Designing a minibinder against the DUF6484 domain-containing protein from Bowmanella

The site considered here poses a mixed chemical problem. Much of it is a nonpolar surface built from strands, which calls for greasy side chains of the right size. Beside that surface lie acidic residues, which call for positive charge, and stretches of exposed backbone, which call for side chains able to hydrogen-bond. A good binder has to satisfy all three demands at once. The target is the DUF6484 domain-containing protein from Bowmanella, possibly one domain of a longer sequence, and the binder is a minibinder of 90 residues.

Target sequence: MLEQANKVQNKRPTDVTVGALVGFSAQGHPLVVFAGNPSQQGLEAKSTVQLETDDIGCHLALLFENGDANKPLIIGRIVSPQPARKEKTDSQSLNVKMDGDTLCLRADQQIELKCGKASITLTKAGKVLIRGAYILSRSSGANRIKGGAIQLN
Starting binder sequence: DDEDDEDDEEEKERFEKALKEAIKNVEEEIEKVKKGEFKDVRIFKLFRAKDGAPPELMFIFRSFDDPELLMAFLKALKNQFEQALEELSN

Predicted structure:
């Protein structure tokens, strides 16, 4: 029995590892994590792409220099093709807070939850816009509507 | 009386409290991942200092579908918050 792998078994160039950006070292080098890495601090990685603090938590395509798991090389950010927003949003305007049971979303100008034709939009001016082909508001308790004026057309 | 000294001490205490709360929240998320209860979308507090403003924590909305990668990320994030807390004490 040969120690060599079967002739069909090749090391494919597709041994790319998906990791995540967790931060930057004191010298500004990206720190990455990936599944199966015993790293609880993140590993310094070289990068072919520019990364910023707003990219923390993004998924990264990783290779490893000479197959050394301690030498990760970032070859790209993994982005969602949909919605692929190449438009630079003002990343300083988006905040998401987690404190146990609470999800807090904050943006300076506008928050929009959209799925096809349905949307909920919050604006800086204080508007709340709910749009859709069908809107149902239901509660087991009171369903209160109060305002200076109410239009039902 | 010097209100600036009191304001500086109060800001440090708020930031320290926010870091401790962030660590606790990350620890809770780690436990959820261990139980298999939290796999798709995660919300994380991130430390960010701004020029001319009090330090604050902010977070970025990200989706994880690999629990091992999410666990590695949460542990590393916790370590960063713990390191920031130690630096604040120096």
């Amino acid at each position: 029995m040969l120690e060599q792998a079967n002739k069909v078994q090749n090391k494919r160039p597709t041994d790319v590892t998906v990791g995540a950006l967790v931060g930057f070292s004191a010298q500004g080098h990206p720190l990455v994590v990936f599944a199966g890495n015993p790293s609880q601090q993140g590993l310094e990685a070289k990068s072919t792409v520019q990364l910023e603090t707003d990219d923390i938590g993004c998924h990264l395509a990783l290779l490893f220099e000479n197959g050394d798991a301690n030498k990760p090389l970032i070859i790209g950010r993994i982005v969602s093709p949909q919605p692929a927003r190449k438009e630079k949003t003002d990343s300083q305007s988006l905040n998401v807070k987690m404190d146990g049971d609470t999800l807090c979303l904050r943006a300076d100008q506008q928050i929009e939850l959209k799925c096809g034709k349905a949307s909920i939009t919050l604006t800086k001016a204080g508007k709340v816009l709910i749009r859709g082909a069908y809107i149902l508001s239901r509660s087991s308790g009171a369903n209160r509507i109060k305002g200076g004026a109410i239009q039902l057309n | 009386d010097d209100e600036d000294d009191e304001d500086d001490e109060e800001e440090k205490e708020r930031f320290e409290k926010a870091l401790k709360e962030a660590i606790k929240n990350v620890e809770e998320e780690i436990e959820k991942v261990k139980k298999g209860e939290f796999k798709d979308v995660r919300i994380f507090k991130l430390f960010r200092a701004k020029d001319g403003a009090p330090p604050e924590l902010m977070f970025i909305f990200r989706s994880f579908d690999d629990p091992e990668l999410l666990m590695a990320f949460l542990k590393a994030l916790k370590n960063q918050f713990e390191q920031a807390l130690e630096e604040l004490s120096n």

In the starting model, the binder met the target through its second strand, its second helix and nearby loops. Leu69, on the binder's second helix, sat against Val18, Gly19, Ala20, Val33 and Phe34 of the target. Phe73 on the same helix covered the target's Val22, Ile56 and Gly57, while the binder's Phe64 lay against the target's Ala20 and His59. Binder Arg62, on the second strand, hydrogen-bonded to the backbone of the target's Asp54 and Ile56, and binder Arg48 formed a salt bridge with the target's Asp54. Further along the helix, the binder's Asn79 and Gln80 hydrogen-bonded to the backbone of the target's Gln40 and Val22.

Every structure and every outcome below was computed, and no experiment has yet checked any of them. Each variant was compared with the template, meaning the best design at that point, and a mutation was carried forward only if its variant became the new template.

With K32Y, the predicted affinity of the binder for the target stayed about where it was. Position 32 is on the binder's first helix, where neither the original Lys nor the new Tyr held any lasting contact with the target. Swapping a charged side chain for an aromatic one probably mattered little because the site was out of reach. The modelled pose shifted somewhat, and the template was kept.

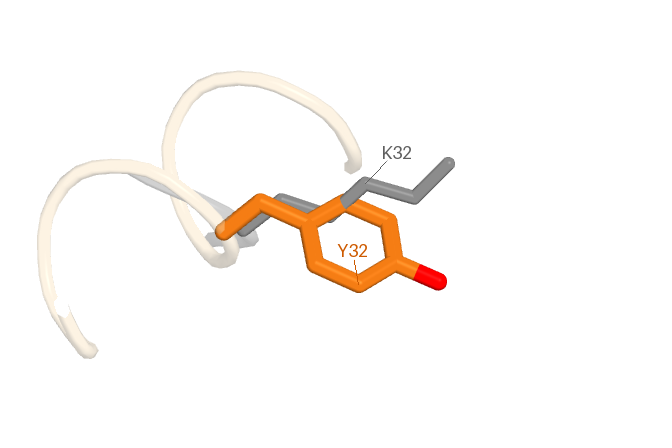
K32Y on the binder, with the old side chain in gray and the new one in orange; target residues are blue in these close-ups, but none lies near enough to be drawn here. The close-ups each come from a single predicted structure, whose polar contacts are dashed; the text follows the consensus of the predictions, so the two can differ.

Once R62F and A72G were introduced together, the interaction between this binder and the target was predicted to weaken. In the template, Arg62 hydrogen-bonded to the backbone of the target's Asp54 and Ile56 and lay over Gly57 and Cys58, while Ala72, on the second helix, touched the target's Val33. The model could not place either new side chain reliably. Phe cannot replace the hydrogen bonds of Arg, which may be part of the reason, but the pair does not show how much each mutation cost. The template stayed the same.

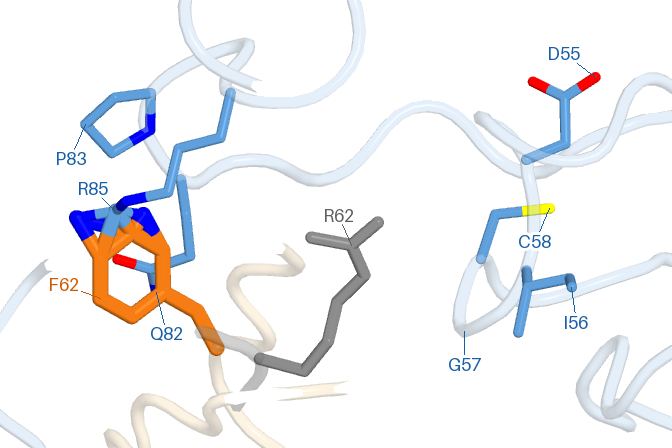
R62F on the binder, with target residues Asp55, Ile56, Gly57, Cys58, Gln82, Pro83 and Arg85.

Regarding the target, the variant with L69K and A72W was predicted to be a far worse binder than the template. Leu69 had been resting on the nonpolar patch of the target's Val18, Gly19, Ala20, Val33 and Phe34, with Ala72 next to it against Val33. No trustworthy position emerged for Lys69 or Trp72. A charged side chain is poorly suited to a greasy patch, and Trp is far bulkier than Ala, so either mutation could have done the harm. Neither was carried forward.

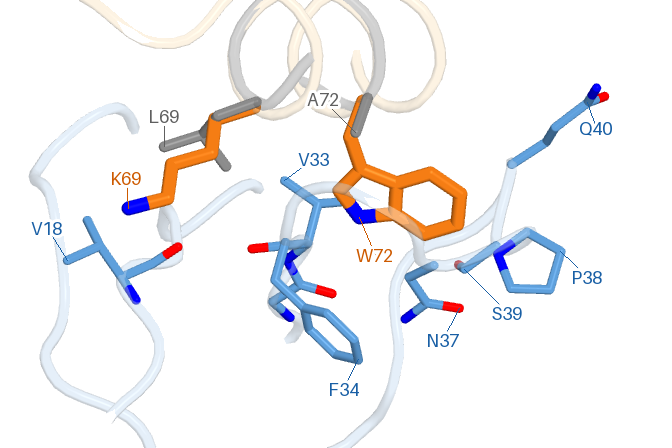
L69K and A72W, with the variant laid onto the earlier design's pose and target residues Val18, Val32, Val33, Phe34, Asn37, Pro38, Ser39 and Gln40.

Variant F61W was annotated as affinity-preserving, again by prediction. Phe61, on the binder's second strand, had no lasting contact with the target, and Trp61 only grazed the target's Ser91. The pose moved, and the binder's Glu68 lost its contact with the target's Ala35. Exchanging one large aromatic for another at the margin of the interface seems to have changed little that mattered. The template was retained.

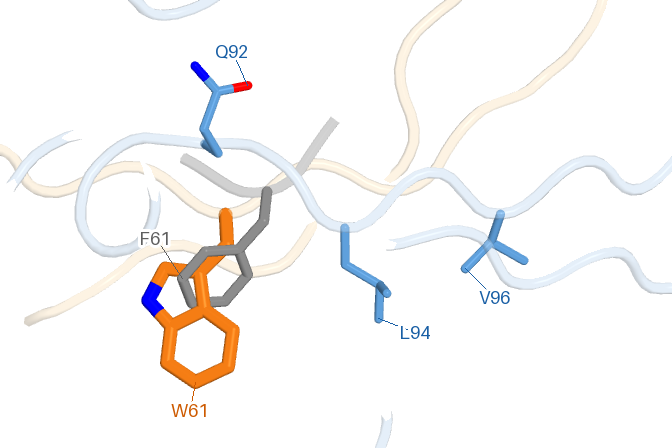
F61W on the binder, with target residues Gln92, Leu94 and Val96.

Given R62N and L69F, the model expected binding that was greatly diminished. This variant altered the hydrogen-bonding Arg62 and the buried Leu69 together, and neither Asn62 nor Phe69 could be placed with confidence. Asn is shorter than Arg and carries no charge, while Phe is nonpolar like Leu but larger. Both changes are plausible causes, and the pair cannot separate them. The template did not change.

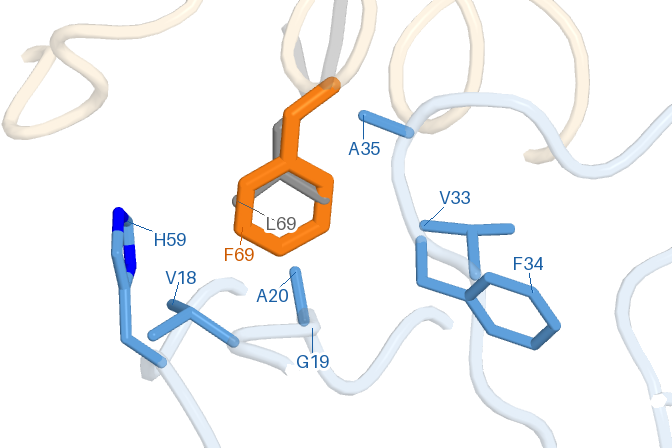
L69F, with the variant laid onto the earlier design's pose and target residues Val18, Gly19, Ala20, Val33, Phe34, Ala35 and His59.

With R62A and L69Y combined, the predicted affinity of the binder for the target fell sharply. The same two binder positions were involved, and again the model settled on no dependable arrangement for the new residues. Ala62 has no polar group with which to replace the hydrogen bonds of Arg62, and Tyr69 brings extra bulk and a hydroxyl to the nonpolar patch. This pair, too, leaves the blame shared, and the template stood.

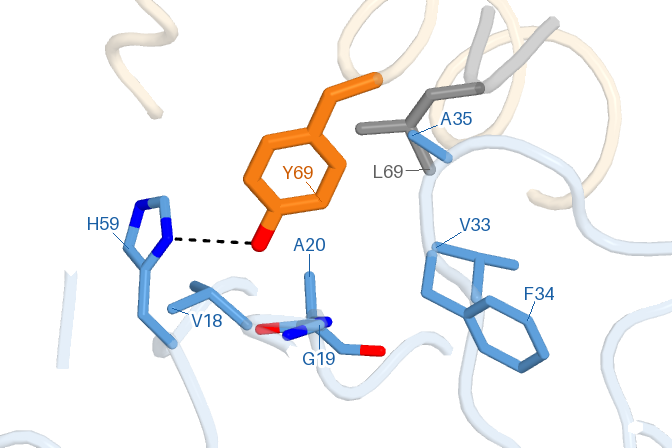
L69Y on the binder, with target residues Val18, Gly19, Ala20, Val33, Phe34, Ala35 and His59.

Once L69Y was introduced alone, the interaction between this binder and the target was still predicted to weaken. Here Arg62 was untouched, so the loss belongs to position 69. Leu69 had filled the space against the target's Val18, Gly19, Ala20, Val33 and Phe34, and Tyr69 found no reliable place there. The larger, more polar side chain probably suits that patch less well. The template kept its Leu.

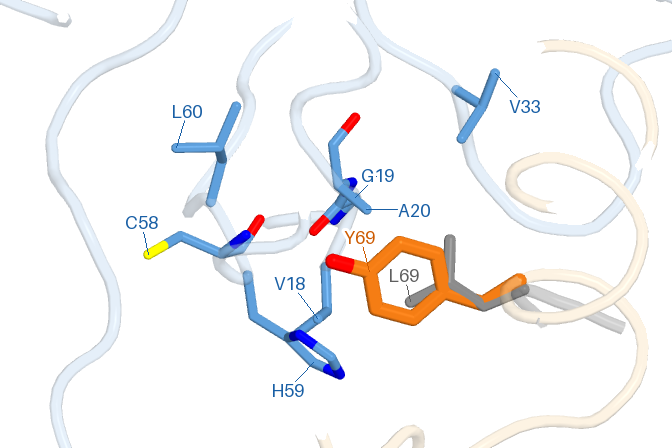
L69Y, with the variant laid onto the earlier design's pose and target residues Val18, Gly19, Ala20, Val33, Cys58, His59 and Leu60.

Regarding the target, the variant with M58L and A76Q was predicted to be a worse binder than the template. Met58, on the second strand, had made no lasting contact, and Leu58 only brushed the target's Thr53. On the second helix, Ala76 had touched the target's Val22, whereas Gln76 reached Val22, Val33, Gln41 and Gly42 and hydrogen-bonded to the backbone of Gln40, Gln41 and Gly42. Those added contacts do not explain the decline, and the two mutations were not separated. Neither was kept, a reminder that more contacts need not mean better predicted binding.

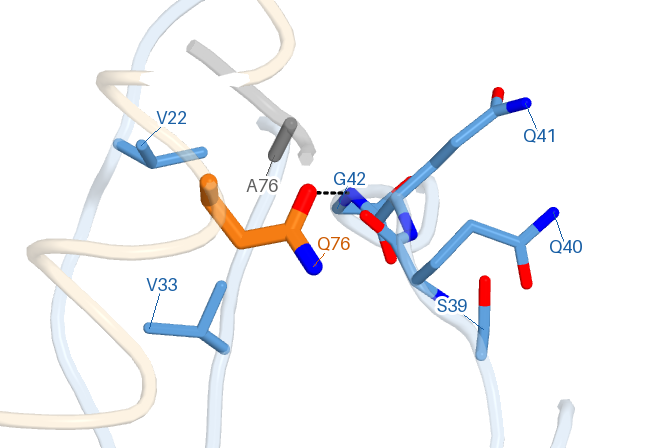
A76Q on the binder, with target residues Val22, Val33, Ser39, Gln40, Gln41 and Gly42.

Variant Q83S was annotated as affinity-enhancing, on the model's prediction. Gln83, toward the end of the second helix, had no lasting contact, and Ser83 did no more than skim the target's Gln41. Nearby, however, Ala76 came to rest on Gln41, and Gln80 hydrogen-bonded to that residue's backbone. The smaller Ser may have left room for these neighbors to come closer. Q83S was carried forward into a new template.

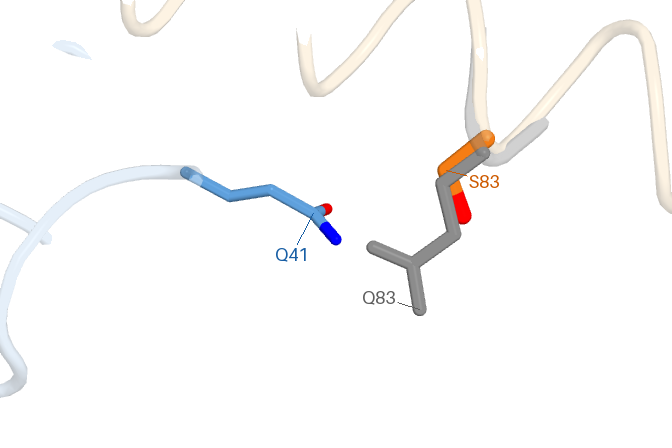
Q83S, with the old binder laid onto the new pose and target residue Gln41.

Given F64T, the model expected binding that was greatly diminished. Phe64, in a binder loop, had lain against the target's Ala20 and His59, and Thr64 could not be positioned with any certainty. Thr is smaller, more polar and not aromatic, so it probably could not cover the same surface. The template kept Phe64.

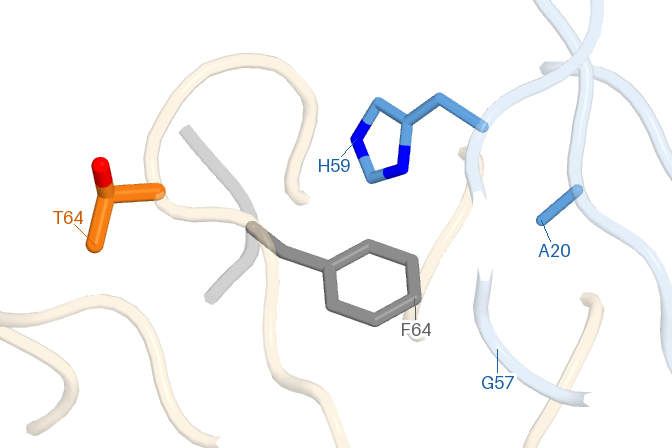
F64T, with the variant laid onto the earlier design's pose and target residues Ala20, Gly57 and His59.

With K24A and E28K, the predicted affinity of the binder for the target stayed about where it was. Both positions are on the first helix, and none of the four side chains, old or new, had a lasting contact with the target. Changing charge this far from the interface apparently had little effect, although the pose shifted. The template was unchanged.

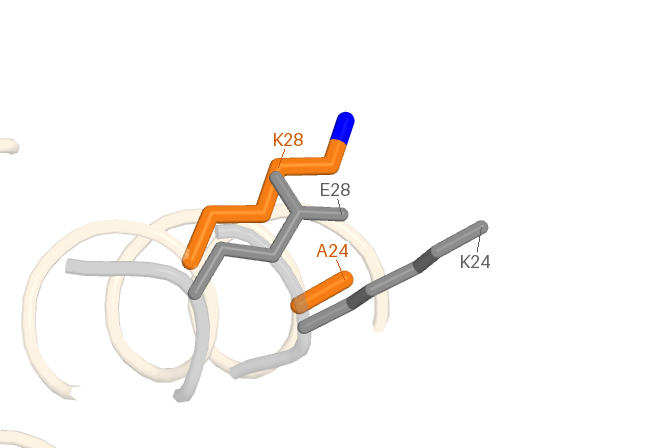
K24A and E28K, with the old binder laid onto the new pose and no target residue near enough to be drawn.

Once S63K was introduced, the interaction between this binder and the target was predicted to persist largely unaltered. Ser63 on the second strand had only skirted the target's His59, and Lys63 did the same in a slightly moved pose. The added length and charge evidently found no new partner. The template was retained.

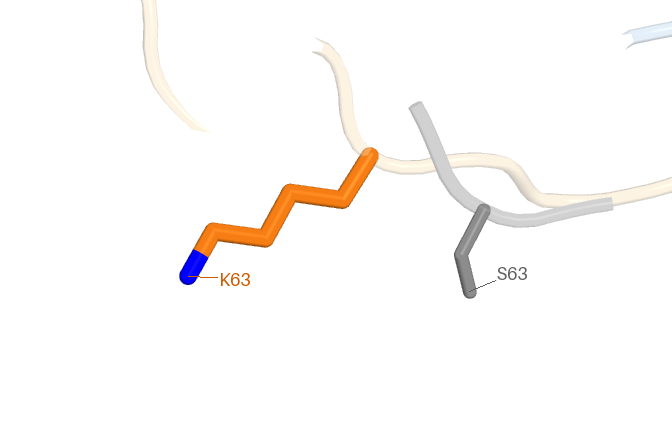
S63K on the binder, with no target residue near enough to be drawn.

Regarding the target, the E3R variant was predicted to be about as good a binder as the template. Position 3 is near the start of the first helix, and neither Glu nor Arg touched the target there. The pose shifted and Leu69 picked up a contact with the target's Ala20, but the prediction barely responded. Reversing a charge away from the interface seems to have counted for little, and the mutation was not adopted.

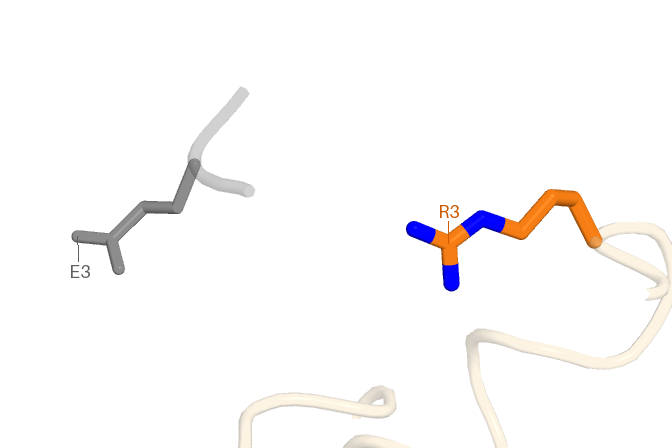
E3R, with the old binder laid onto the new pose and no target residue near enough to be drawn.

Variant K45V with M58K was annotated as affinity-enhancing, as a prediction for the pair. In the template, Lys45 on the first strand hydrogen-bonded to the backbone of the target's Thr53, formed a salt bridge with Asp54 and touched Ile56. Val45 kept only the contact with Ile56, while Lys58, replacing a Met that had merely grazed Asp54, formed a salt bridge with that residue. The positive charge thus moved from one strand to the other, leaving a nonpolar side chain beside nonpolar Ile56, which may suit both places better. Leu69 also gained the target's Ala20, and Glu68 lost Ala35. Both mutations entered the new template, without evidence of which one helped.

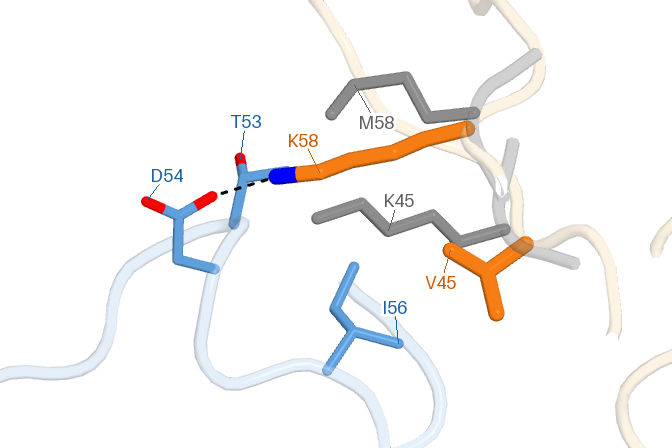
K45V and M58K, with the old binder laid onto the new pose and target residues Thr53, Asp54 and Ile56.

Given R62Q, the model expected binding that was diminished. This variant tested position 62 alone. Gln62 still lay against the target's Gly57 but lost the hydrogen bonds that Arg62 had made to the backbone of Asp54 and Ile56. Gln is polar, yet it is shorter and uncharged, and that was probably not enough here. The template kept its Arg.

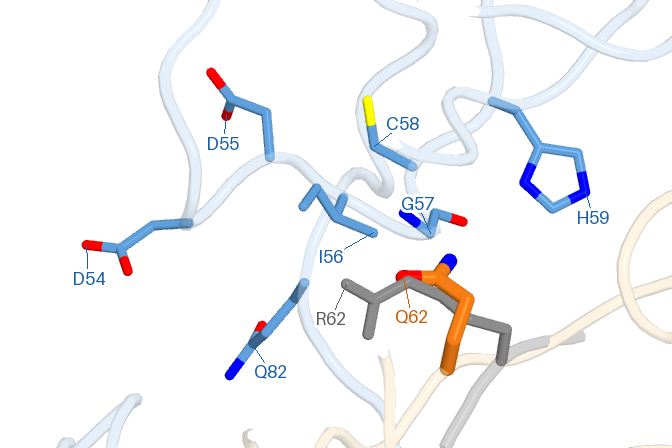
R62Q on the binder, with target residues Asp54, Asp55, Ile56, Gly57, Cys58, His59 and Gln82.

With F47P, the predicted affinity of the binder for the target rose. Phe47, in a binder loop, had rested on the target's Thr53, and the smaller Pro47 did so too. Around it, Arg48 gained a contact with the target's Phe24 and a hydrogen bond from its own backbone to Thr53, and Lys58 also came against Thr53. In exchange, Phe73 lost the target's Val33 and Leu77 lost Val22. The reduced bulk may have let the loop settle closer, though the contacts give no firm proof. F47P joined the template.

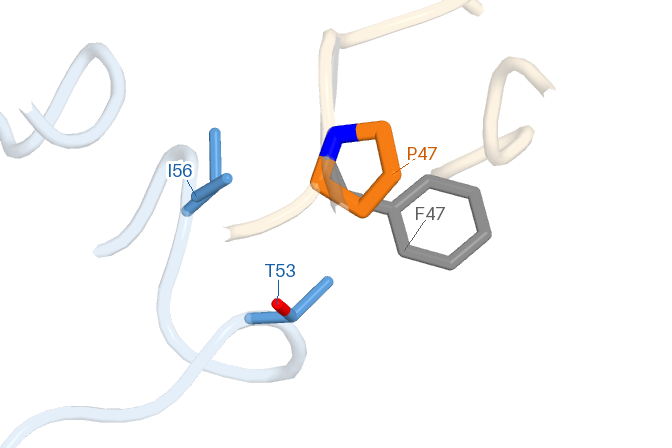
F47P on the binder, with target residues Thr53 and Ile56.

Once I43F was introduced, the interaction between this binder and the target was predicted to weaken. Ile43, on the first strand, had no lasting contact, and Phe43 only grazed the target's Ile56 and Gly57. Leu77 regained Val22, but Lys58 lost Thr53 and Ile60 lost Ile56. The larger aromatic ring may have crowded these neighbors. The template kept Ile43.

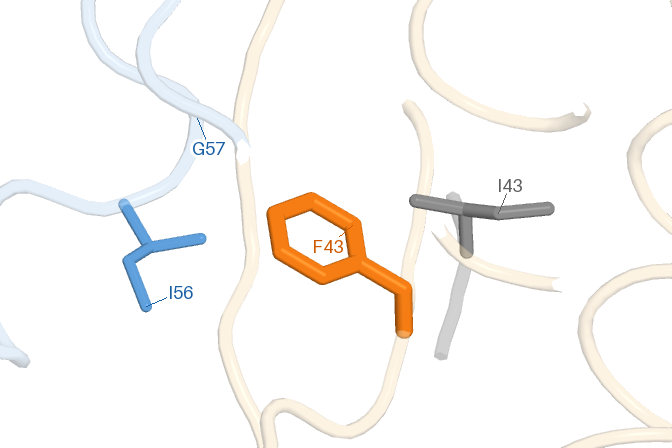
I43F on the binder, with target residues Ile56 and Gly57.

The best design overall therefore carried Q83S, K45V, M58K and F47P, and it was predicted to bind far better than the starting binder, through an interface modelled with confidence.

Final binder sequence: DDEDDEDDEEEKERFEKALKEAIKNVEEEIEKVKKGEFKDVRIFVLPRAKDGAPPELKFIFRSFDDPELLMAFLKALKNQFESALEELSN

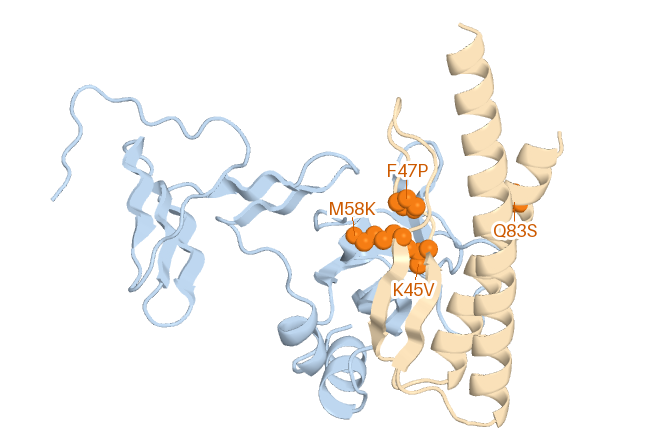
The whole final complex, with the target in pale blue, the binder in pale orange and the side chains that differ from the start shown as orange spheres.

Taken together, the predictions favored a nonpolar side chain of moderate size at position 69, facing the target's Val18, Ala20, Val33 and Phe34. Leu outperformed Tyr there in a direct test, and the variants with Lys or Phe also did worse, though each of those carried a second mutation. At position 64 they favored a large aromatic to cover Ala20 and His59, and the small, polar Thr was a poor substitute.

At position 62 they favored Arg, whose side chain hydrogen-bonded to the backbone of the target's Asp54 and Ile56. Gln alone was worse, and Phe, Asn and Ala all appeared in weaker pairs. Near the acidic Asp54, the better arrangement had Lys at position 58 and nonpolar Val at position 45 beside Ile56, a lesson that holds for the pair only. In the final model, Arg48 also formed a salt bridge with the target's Glu52.

At the edges, compact residues did well: Pro at position 47 near Thr53, and Ser at position 83 near Gln41. Extra bulk at position 43 was unfavorable. Positions 72 and 76 had Ala in every template, but their replacements were tried only in pairs, so the case for small residues there remains tentative. Changes on the first helix at positions 3, 24, 28 and 32 made little predicted difference. For this target, then, the predictions favor guarding Leu69, Phe64 and Arg62, placing positive charge where it can meet the acidic residues, and avoiding charge or excess bulk against the nonpolar patch.